Substitutions in a minibinder against a Gcp-like domain-containing protein

The target is a Gcp-like domain-containing protein from Candidatus Pelagibacterales.

Target sequence: MNFLVIDSSLNKICFFSKFNNNCYNKSYESTKNNYDQFSVLLFAFLRENNINLDNIGHLFVNHGPGNFSGIRISIATAKGLAITNKLDLYGFNSNDLKNMNYLEIIDLYDKGKLKKNLIKPHYLS

Starting binder sequence: GLSLKQRKAKFKESLAEIKAELKADTDFESEQDRRDQAKAMFNAAAEQLDLDTTDEEFQAFIESFMN

Here is the predicted structure of the unmutated complex.
């Protein structure tokens, strides 16, 4: 399964993809400038790894708890991609993955444990 | 691939869908949150279509469309 993960719940912007049996990851500093360029950074990640978004069937976004600005912007970006590409968008939270091993998201997906219809930010106040 | 004109036309189709999503979604924390999320959605759609989201005229258009 080809999938894309967006996780900005911590103090870094993290992108991960499994694409054609290869794994790719990259992170960026959680700065206002990088949040303002979030989609630019995401598409730079896709292009540098030759990941074709048309061949990604599933998009997973961390909806919290965590960094307020990161979670809000990442969910909105994921929604924009899903609208444009008709992707299946799912939410997960930091507690769903052990040691932030994004490969484990497939197991949660197969077990039906991920939220498709309710992707609401969860903040630490 | 698609020409610039075709990409802009496809982006305009996405505007209607994003606007519908924003109107249907009641989970926003504030008006500023709604505007920030709307901008992120538009930028994602534009980047997917290889449109320049750093262009000031593009950003001004998005801002006016959100109002």
């Amino acid at each position: 399964m080809n999938f894309l993960v967006i996780d900005s719940s911590l103090n870094k912007i993290c992108f991960f993809s499994k694409f054609n049996n290869n794994c790719y990851n990259k992170s960026y500093e959680s700065t206002k400038n990088n949040y303002d360029q979030f989609s630019v950074l995401l598409f730079a990640f896709l292009r540098e790894n030759n990941i074709n978004l048309d061949n990604i069937g599933h998009l997973f976004v961390n909806h919290g708890p965590g960094n307020f600005s990161g979670i809000r912007i990442s969910i909105a970006t994921a929604k924009g991609l899903a609208i444009t590409n008709k992707l299946d968008l799912y939410g997960f939270n930091s507690n769903d993955l052990k040691n932030m091993n994004y490969l484990e998201i497939i197991d949660l997906y197969d077990k039906g444990k991920l939220k498709k219809n309710l992707i609401k930010p969860h903040y630490l106040s | 691939g698609l020409s610039l004109k075709q990409r802009k036309a496809k982006f305009k189709e996405s505007l209607a869908e994003i606007k519908a999503e924003l109107k249907a979604d009641t989970d926003f924390e504030s008006e500023q949150d709604r505007r920030d999320q709307a901008k992120a959605m538009f930028n994602a759609a534009a980047e997917q279509l290889d449109l320049d989201t750093t262009d000031e005229e593009f950003q001004a258009f998005i801002e006016s469309f959100m109002n």

All structures and binding changes here are computational predictions, not measurements.

1. The D25Q mutant is predicted to bind the target better than its parent, the starting design. In the loop after binder helix 1, D25 forms a salt bridge with target K79, and the longer, neutral glutamine hydrogen-bonds to the same lysine. A polar partner for K79 apparently needs no charge at this position. The candidate becomes the new parent.

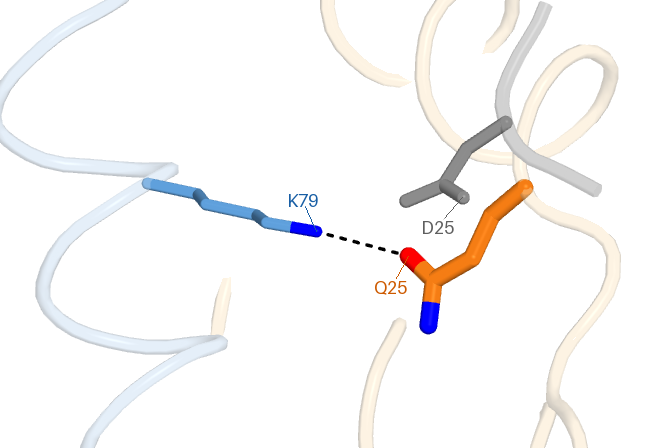
Binder substitution D25Q beside target K79, with the old side chain in gray, the new one in orange and the target in blue. Dashes in these pictures mark polar contacts in a single prediction; the description keeps to bonds found in a majority of the models.

2. Compared with the parent, the binder carrying D33L shows a large loss of predicted affinity. D33, on binder helix 2, lies against target R72 and forms a salt bridge with it. With leucine there, the model cannot place the binder reliably. Leucine has a similar branched shape but no charge, which suggests that the ion pair helps anchor the complex. The parent keeps D33.

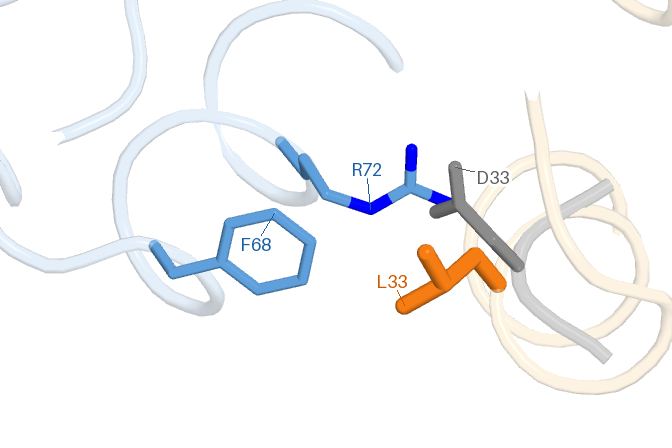
Binder substitution D33L with target F68 and R72.

3. The Q48A variant is judged beneficial for predicted binding. Q48, on binder helix 2, touches target T84 and N85 and hydrogen-bonds to the latter. Alanine gives these up and rests against target F43, while binder S14 gains contact with target T84. A small nonpolar side chain may let the helices settle more comfortably, outweighing the lost hydrogen bond. Q48A joins D25Q in the parent.

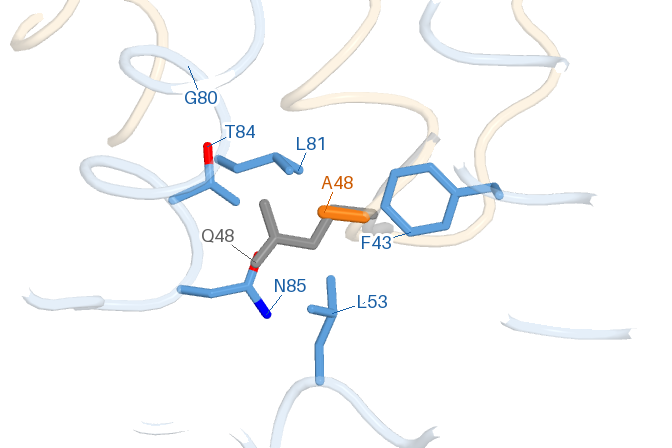
Binder substitution Q48A among target F43, L53, G80, L81, T84 and N85.

4. Taken together, S14A and E17D match the parent in predicted binding. Both lie on binder helix 1. Alanine loses the serine's hydrogen bond to target T84 and only grazes that residue and I83. Aspartate keeps the glutamate's contact with target I83 but loses its salt bridge to target K86, while binder E21 picks up contact with I83. Either the two polar links contribute little or the new packing offsets them. Neither substitution is kept.

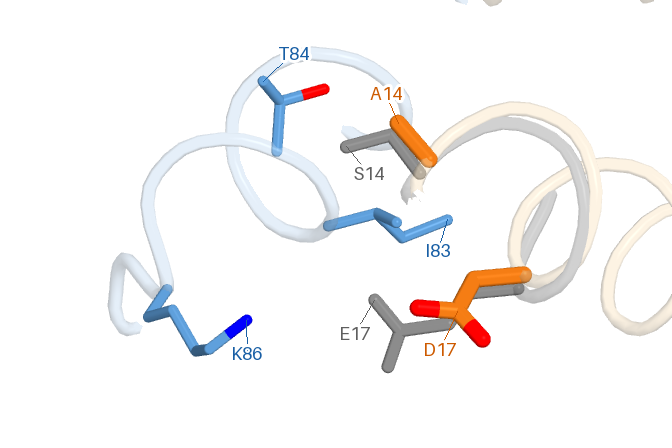
Binder substitutions S14A and E17D with target I83, T84 and K86.

5. According to the model, E29Y probably leaves affinity unaltered. Glutamate and tyrosine at this binder loop position both lean on target F68, and the candidate adds a salt bridge between binder D27 and target R72. Pairing two aromatic rings can be favorable, but neither that nor the extra ion pair brings an evident benefit here. The parent stands.

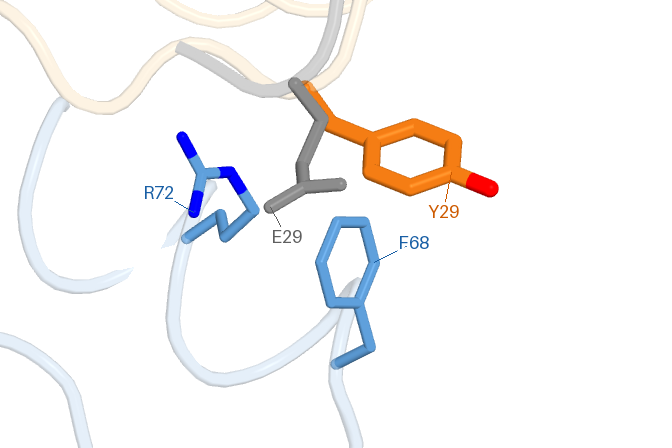
Binder substitution E29Y with target F68 and R72.

6. In the mutant combining S14A and D36N, predicted binding is preserved. Binder A14 still touches target T84 but lacks the hydroxyl for a hydrogen bond, a second sign that this bond is dispensable. Position 36, on binder helix 2, only brushes target I73 as either aspartate or asparagine, so its charge seems to matter little. The pair is not carried forward.

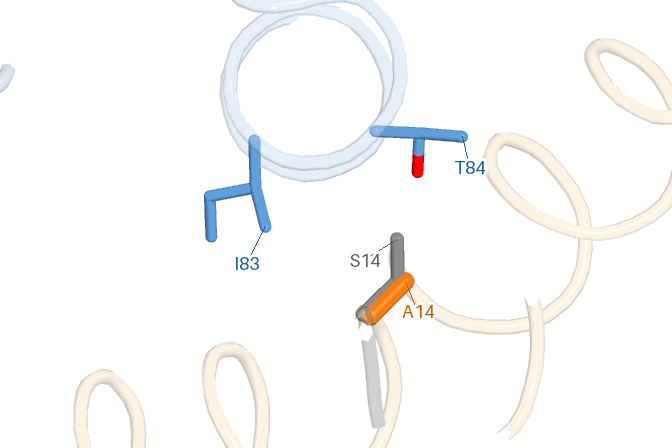
Binder substitution S14A with target I83 and T84.

7. Relative to the parent, the binder carrying D33Y and A45N shows a steep drop in computed affinity. In the parent, binder D33 pairs with target R72, and A45, further along helix 2, sits against target T84. The candidate has no dependable bound arrangement to inspect. Losing the salt bridge would fit the result for D33L, although a larger, polar residue at 45 could add its own penalty. Both are set aside.

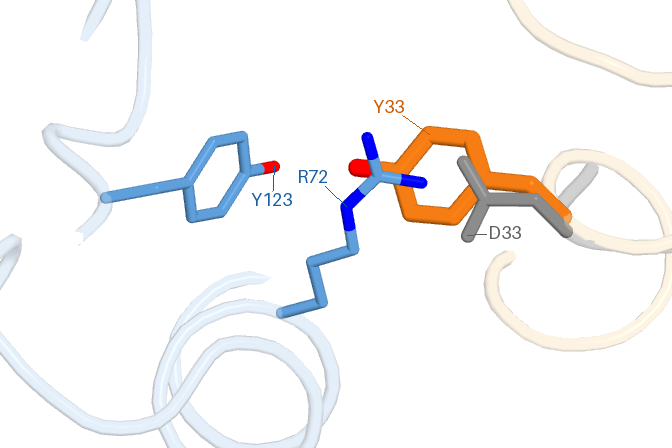
Binder substitution D33Y with target R72 and Y123.

8. For the variant with E21H and F58L, the computed verdict is favorable. On binder helix 1, E21 lies against target K79 and forms a salt bridge with it; histidine stays against the lysine and makes a hydrogen bond instead. Position 58, on binder helix 3, has no lasting target contact as either residue, so any effect there is presumably indirect. The change at 21 echoes D25Q, but neither substitution is tested alone and the credit cannot be assigned. Both enter the parent.

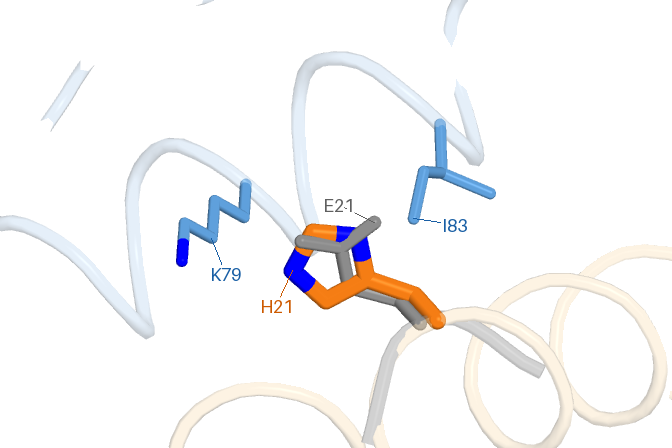
Binder substitution E21H with target K79 and I83.

9. The E17K candidate stands level with the parent in predicted binding. Lysine keeps the contact with target I83 but loses the salt bridge to target K86. Elsewhere, binder Q25 loses its hydrogen bond to target K79, and binder A48 its contact with target F43. Tolerance of a full charge reversal suggests that the pairing with K86 is worth little, as is common for salt bridges exposed to water. E17 stays.

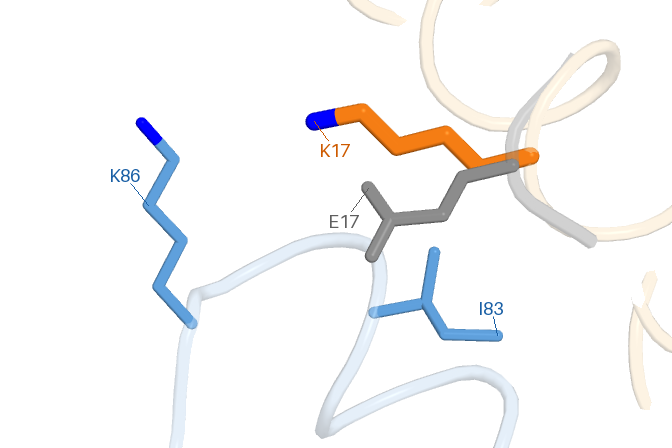
Binder substitution E17K with target I83 and K86.

10. The model indicates that D33L with D36G probably lowers affinity sharply. The parent's D33 pairs with target R72, while its D36 only skims target R72 and I73. After the substitutions, no trustworthy binding geometry emerges. Glycine may destabilize helix 2, but D33L alone already causes a large predicted loss, so no second explanation is needed. The parent is unchanged.

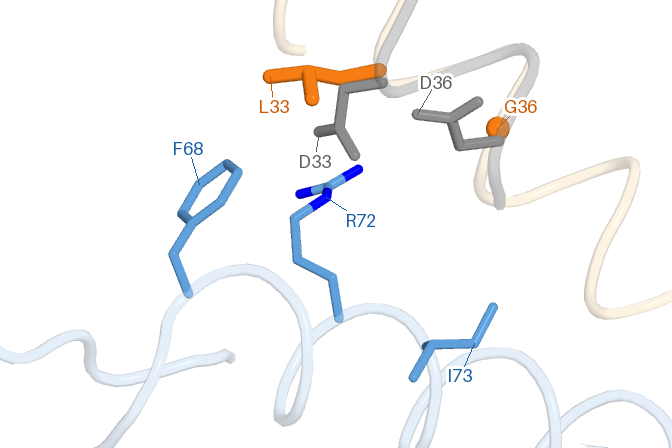
Binder substitutions D33L and D36G with target F68, R72 and I73.

11. For the M41E mutant, predicted binding is diminished. M41, on binder helix 2, lies across target A76, K79 and G80, and glutamate touches the same residues. Binder A48 gains contact with target T84, but binder H21 and Q25 lose their hydrogen bonds to K79, and binder E29 leaves target F68. The likely problem is a carboxylate pressed against a largely nonpolar patch, a cost that the nearby lysine apparently does not repay. M41 is retained.

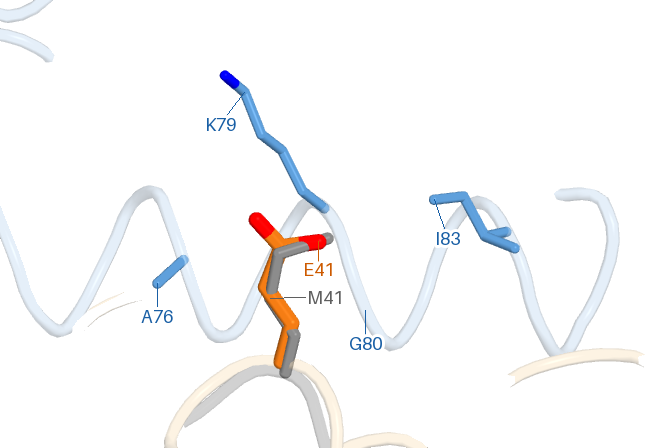
Binder substitution M41E with target A76, K79, G80 and I83.

12. Against the parent, the binder carrying E29Q and A44W shows a large loss of modelled affinity. Binder position 29 touches target F68 either way. A44, on binder helix 2, nestles against target T77 and G80 and makes a backbone hydrogen bond to target S39. Tryptophan spreads over target S39, L42, F43, L53, T77, G80 and L81 and hydrogen-bonds to T84. The backbone bond disappears, however, as do the links from binder S14 to target T84 and from binder Q25 to target K79. Since position 29 tolerates tyrosine, crowding by the bulky indole is the likelier cause, though it is not isolated. More contact need not mean a better fit, and neither substitution is kept.

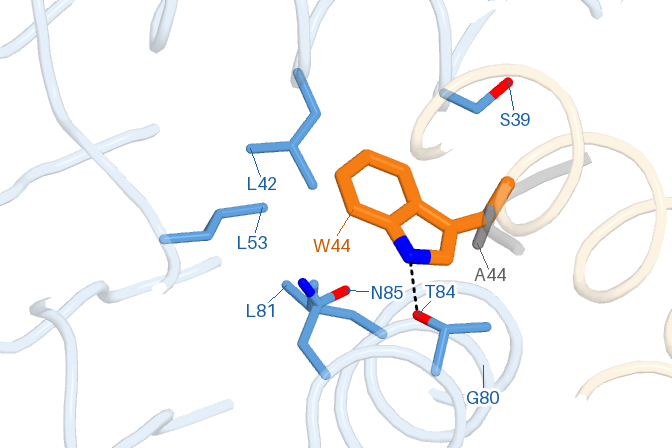
Binder substitution A44W among target S39, L42, L53, G80, L81, T84 and N85.

13. The E47R variant is judged inconsequential for predicted binding. On binder helix 2, E47 rests on target S39, V40 and F43. Arginine keeps S39 and F43, and the hydrogen bond from binder Q25 to target K79 drops out. Neither side chain at 47 forms a salt bridge with the target, which may be why the sign of the charge makes no clear difference. The parent keeps E47.

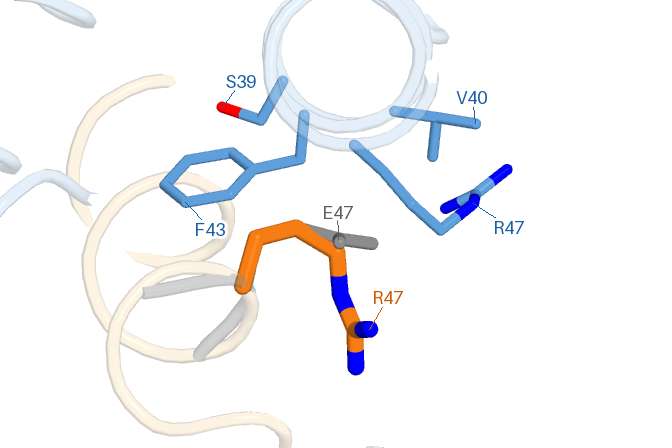
Binder substitution E47R with the target's S39, V40, F43 and R47.

14. With E17F, the candidate is predicted to bind about as well as the parent. Phenylalanine maintains contact with target I83 and forfeits the salt bridge to target K86, and binder Q25 again loses its bond to target K79. A hydrophobic ring beside isoleucine is chemically reasonable, but it seems to gain no more than the glutamate already provides. It is not adopted.

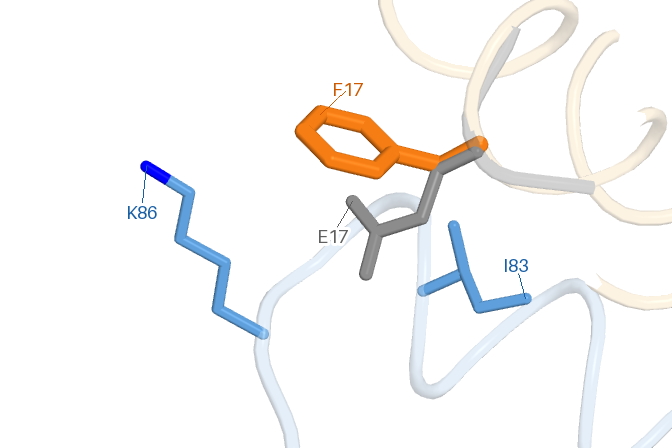
Binder substitution E17F with target I83 and K86.

15. By the model's estimate, Q25I with D27P probably reduces affinity. Both sit in the loop between binder helices 1 and 2. Q25 hydrogen-bonds to target K79 and D27 lightly touches target K120 and P121, whereas neither replacement holds a persistent contact. Binder H21 also loses its hydrogen bond to K79. Other candidates shed the Q25 bond without penalty, so that loss alone is an unlikely cause. A branched isoleucine and a rigid proline may reshape the loop and disturb H21, but their effects cannot be separated. The parent remains as it is.

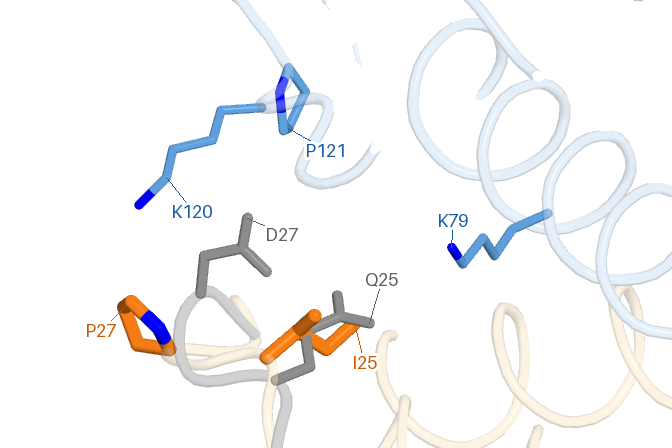
Binder substitutions Q25I and D27P with target K79, K120 and P121.

16. In the single mutant E17D, predicted binding is maintained. The shorter acid loses the salt bridge to target K86 and scarcely reaches either that residue or I83. Binder H21 gains contact with target I83, while binder Q25 loses its bond to target K79. With aspartate, lysine and phenylalanine all tolerated, position 17 appears to demand no particular chemistry. E17 is left in place.

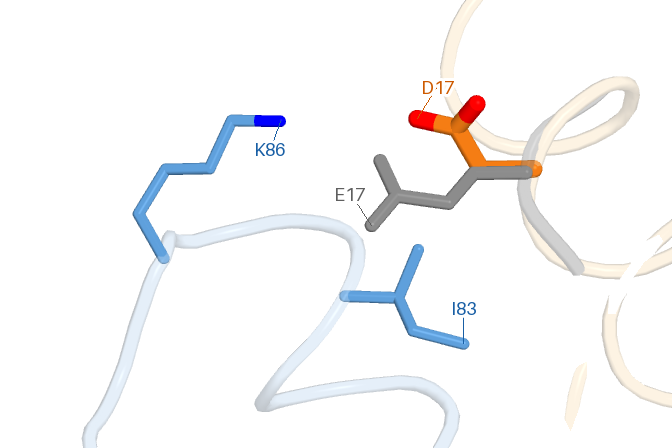
Binder substitution E17D with target I83 and K86.

17. Compared with the parent, the binder carrying E29T shows no appreciable change in expected affinity. The short threonine no longer stays in touch with target F68, and the bond from binder Q25 to target K79 is absent. As tyrosine brings no gain here and threonine no loss, the loop's contact with F68 looks incidental. The substitution is not kept.

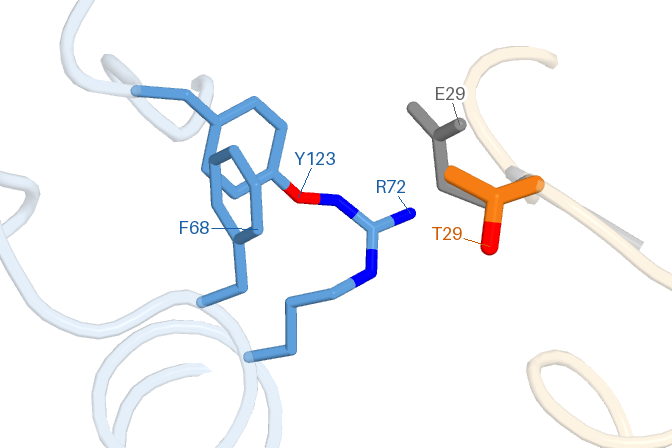
Binder substitution E29T with target F68, R72 and Y123.

18. For the E47G variant, the computed verdict is neutral. Glycine gives up the packing against target S39 and V40 and only grazes F43. Binder A48 also leaves target F43 and binder Q25 loses its bond to target K79, while binder D27 gains a backbone hydrogen bond to target R72. Together with E47R, this suggests that the side chain at binder position 47 contributes little. The parent is retained.

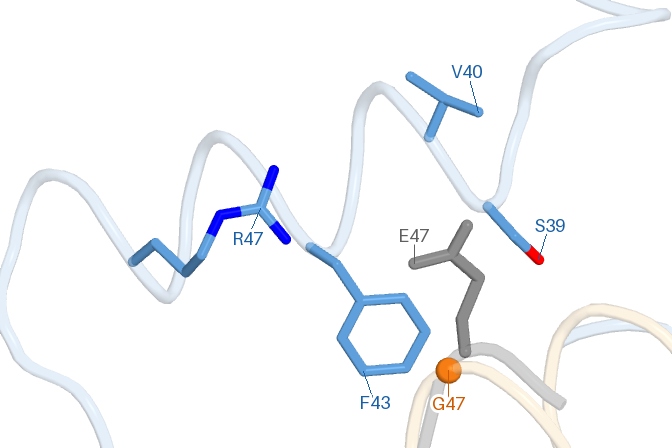
Binder substitution E47G with the target's S39, V40, F43 and R47.

The best design overall is candidate 8, which carries E21H, D25Q, Q48A and F58L. It ranks far above the starting design in predicted binding, and its interface is modelled with confidence.

Final binder sequence: GLSLKQRKAKFKESLAEIKAHLKAQTDFESEQDRRDQAKAMFNAAAEALDLDTTDEELQAFIESFMN

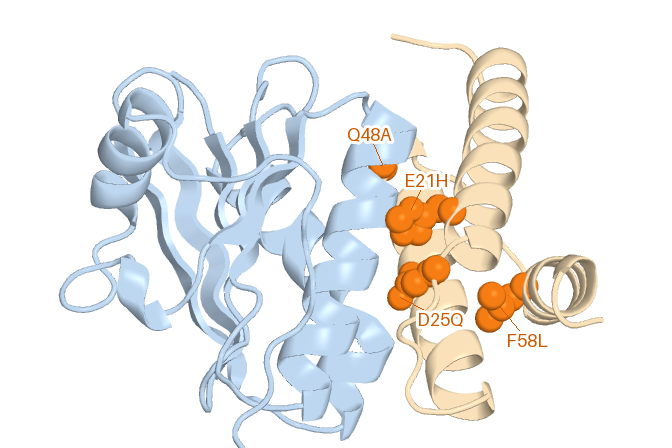
The final complex, with the target in pale blue, the binder in pale orange and the side chains changed by E21H, D25Q, Q48A and F58L as orange spheres.

Against this target, the predictions favor a binder whose helix 2 combines a charged anchor with a compact nonpolar face. The anchor appears to be D33, paired with target R72: every candidate that replaces it, with leucine or tyrosine, fares far worse. Along the face, binder Q37 and A40 meet target A76, and the uncharged M41 covers target A76, K79 and G80. Small side chains are favored at binder 44, against target T77 and G80, and at binder 48, where alanine outranks glutamine. Binder A45 and L49 complete the face at target T84.

Around target K79, the favored design offers hydrogen-bonding H21 and Q25 in place of two acids, although H21 is assessed only alongside L58 and the Q25 bond itself can lapse without cost. Binder I18 provides a nonpolar contact with target I83 that no candidate tests. Binder positions 14, 17, 29, 36 and 47 each accept at least one replacement with no clear gain or loss.

The predictions argue against removing the acid at binder 33 or placing one at 41. On the less direct evidence of paired substitutions, they also disfavor a bulky residue at 44 and isoleucine with proline at loop positions 25 and 27.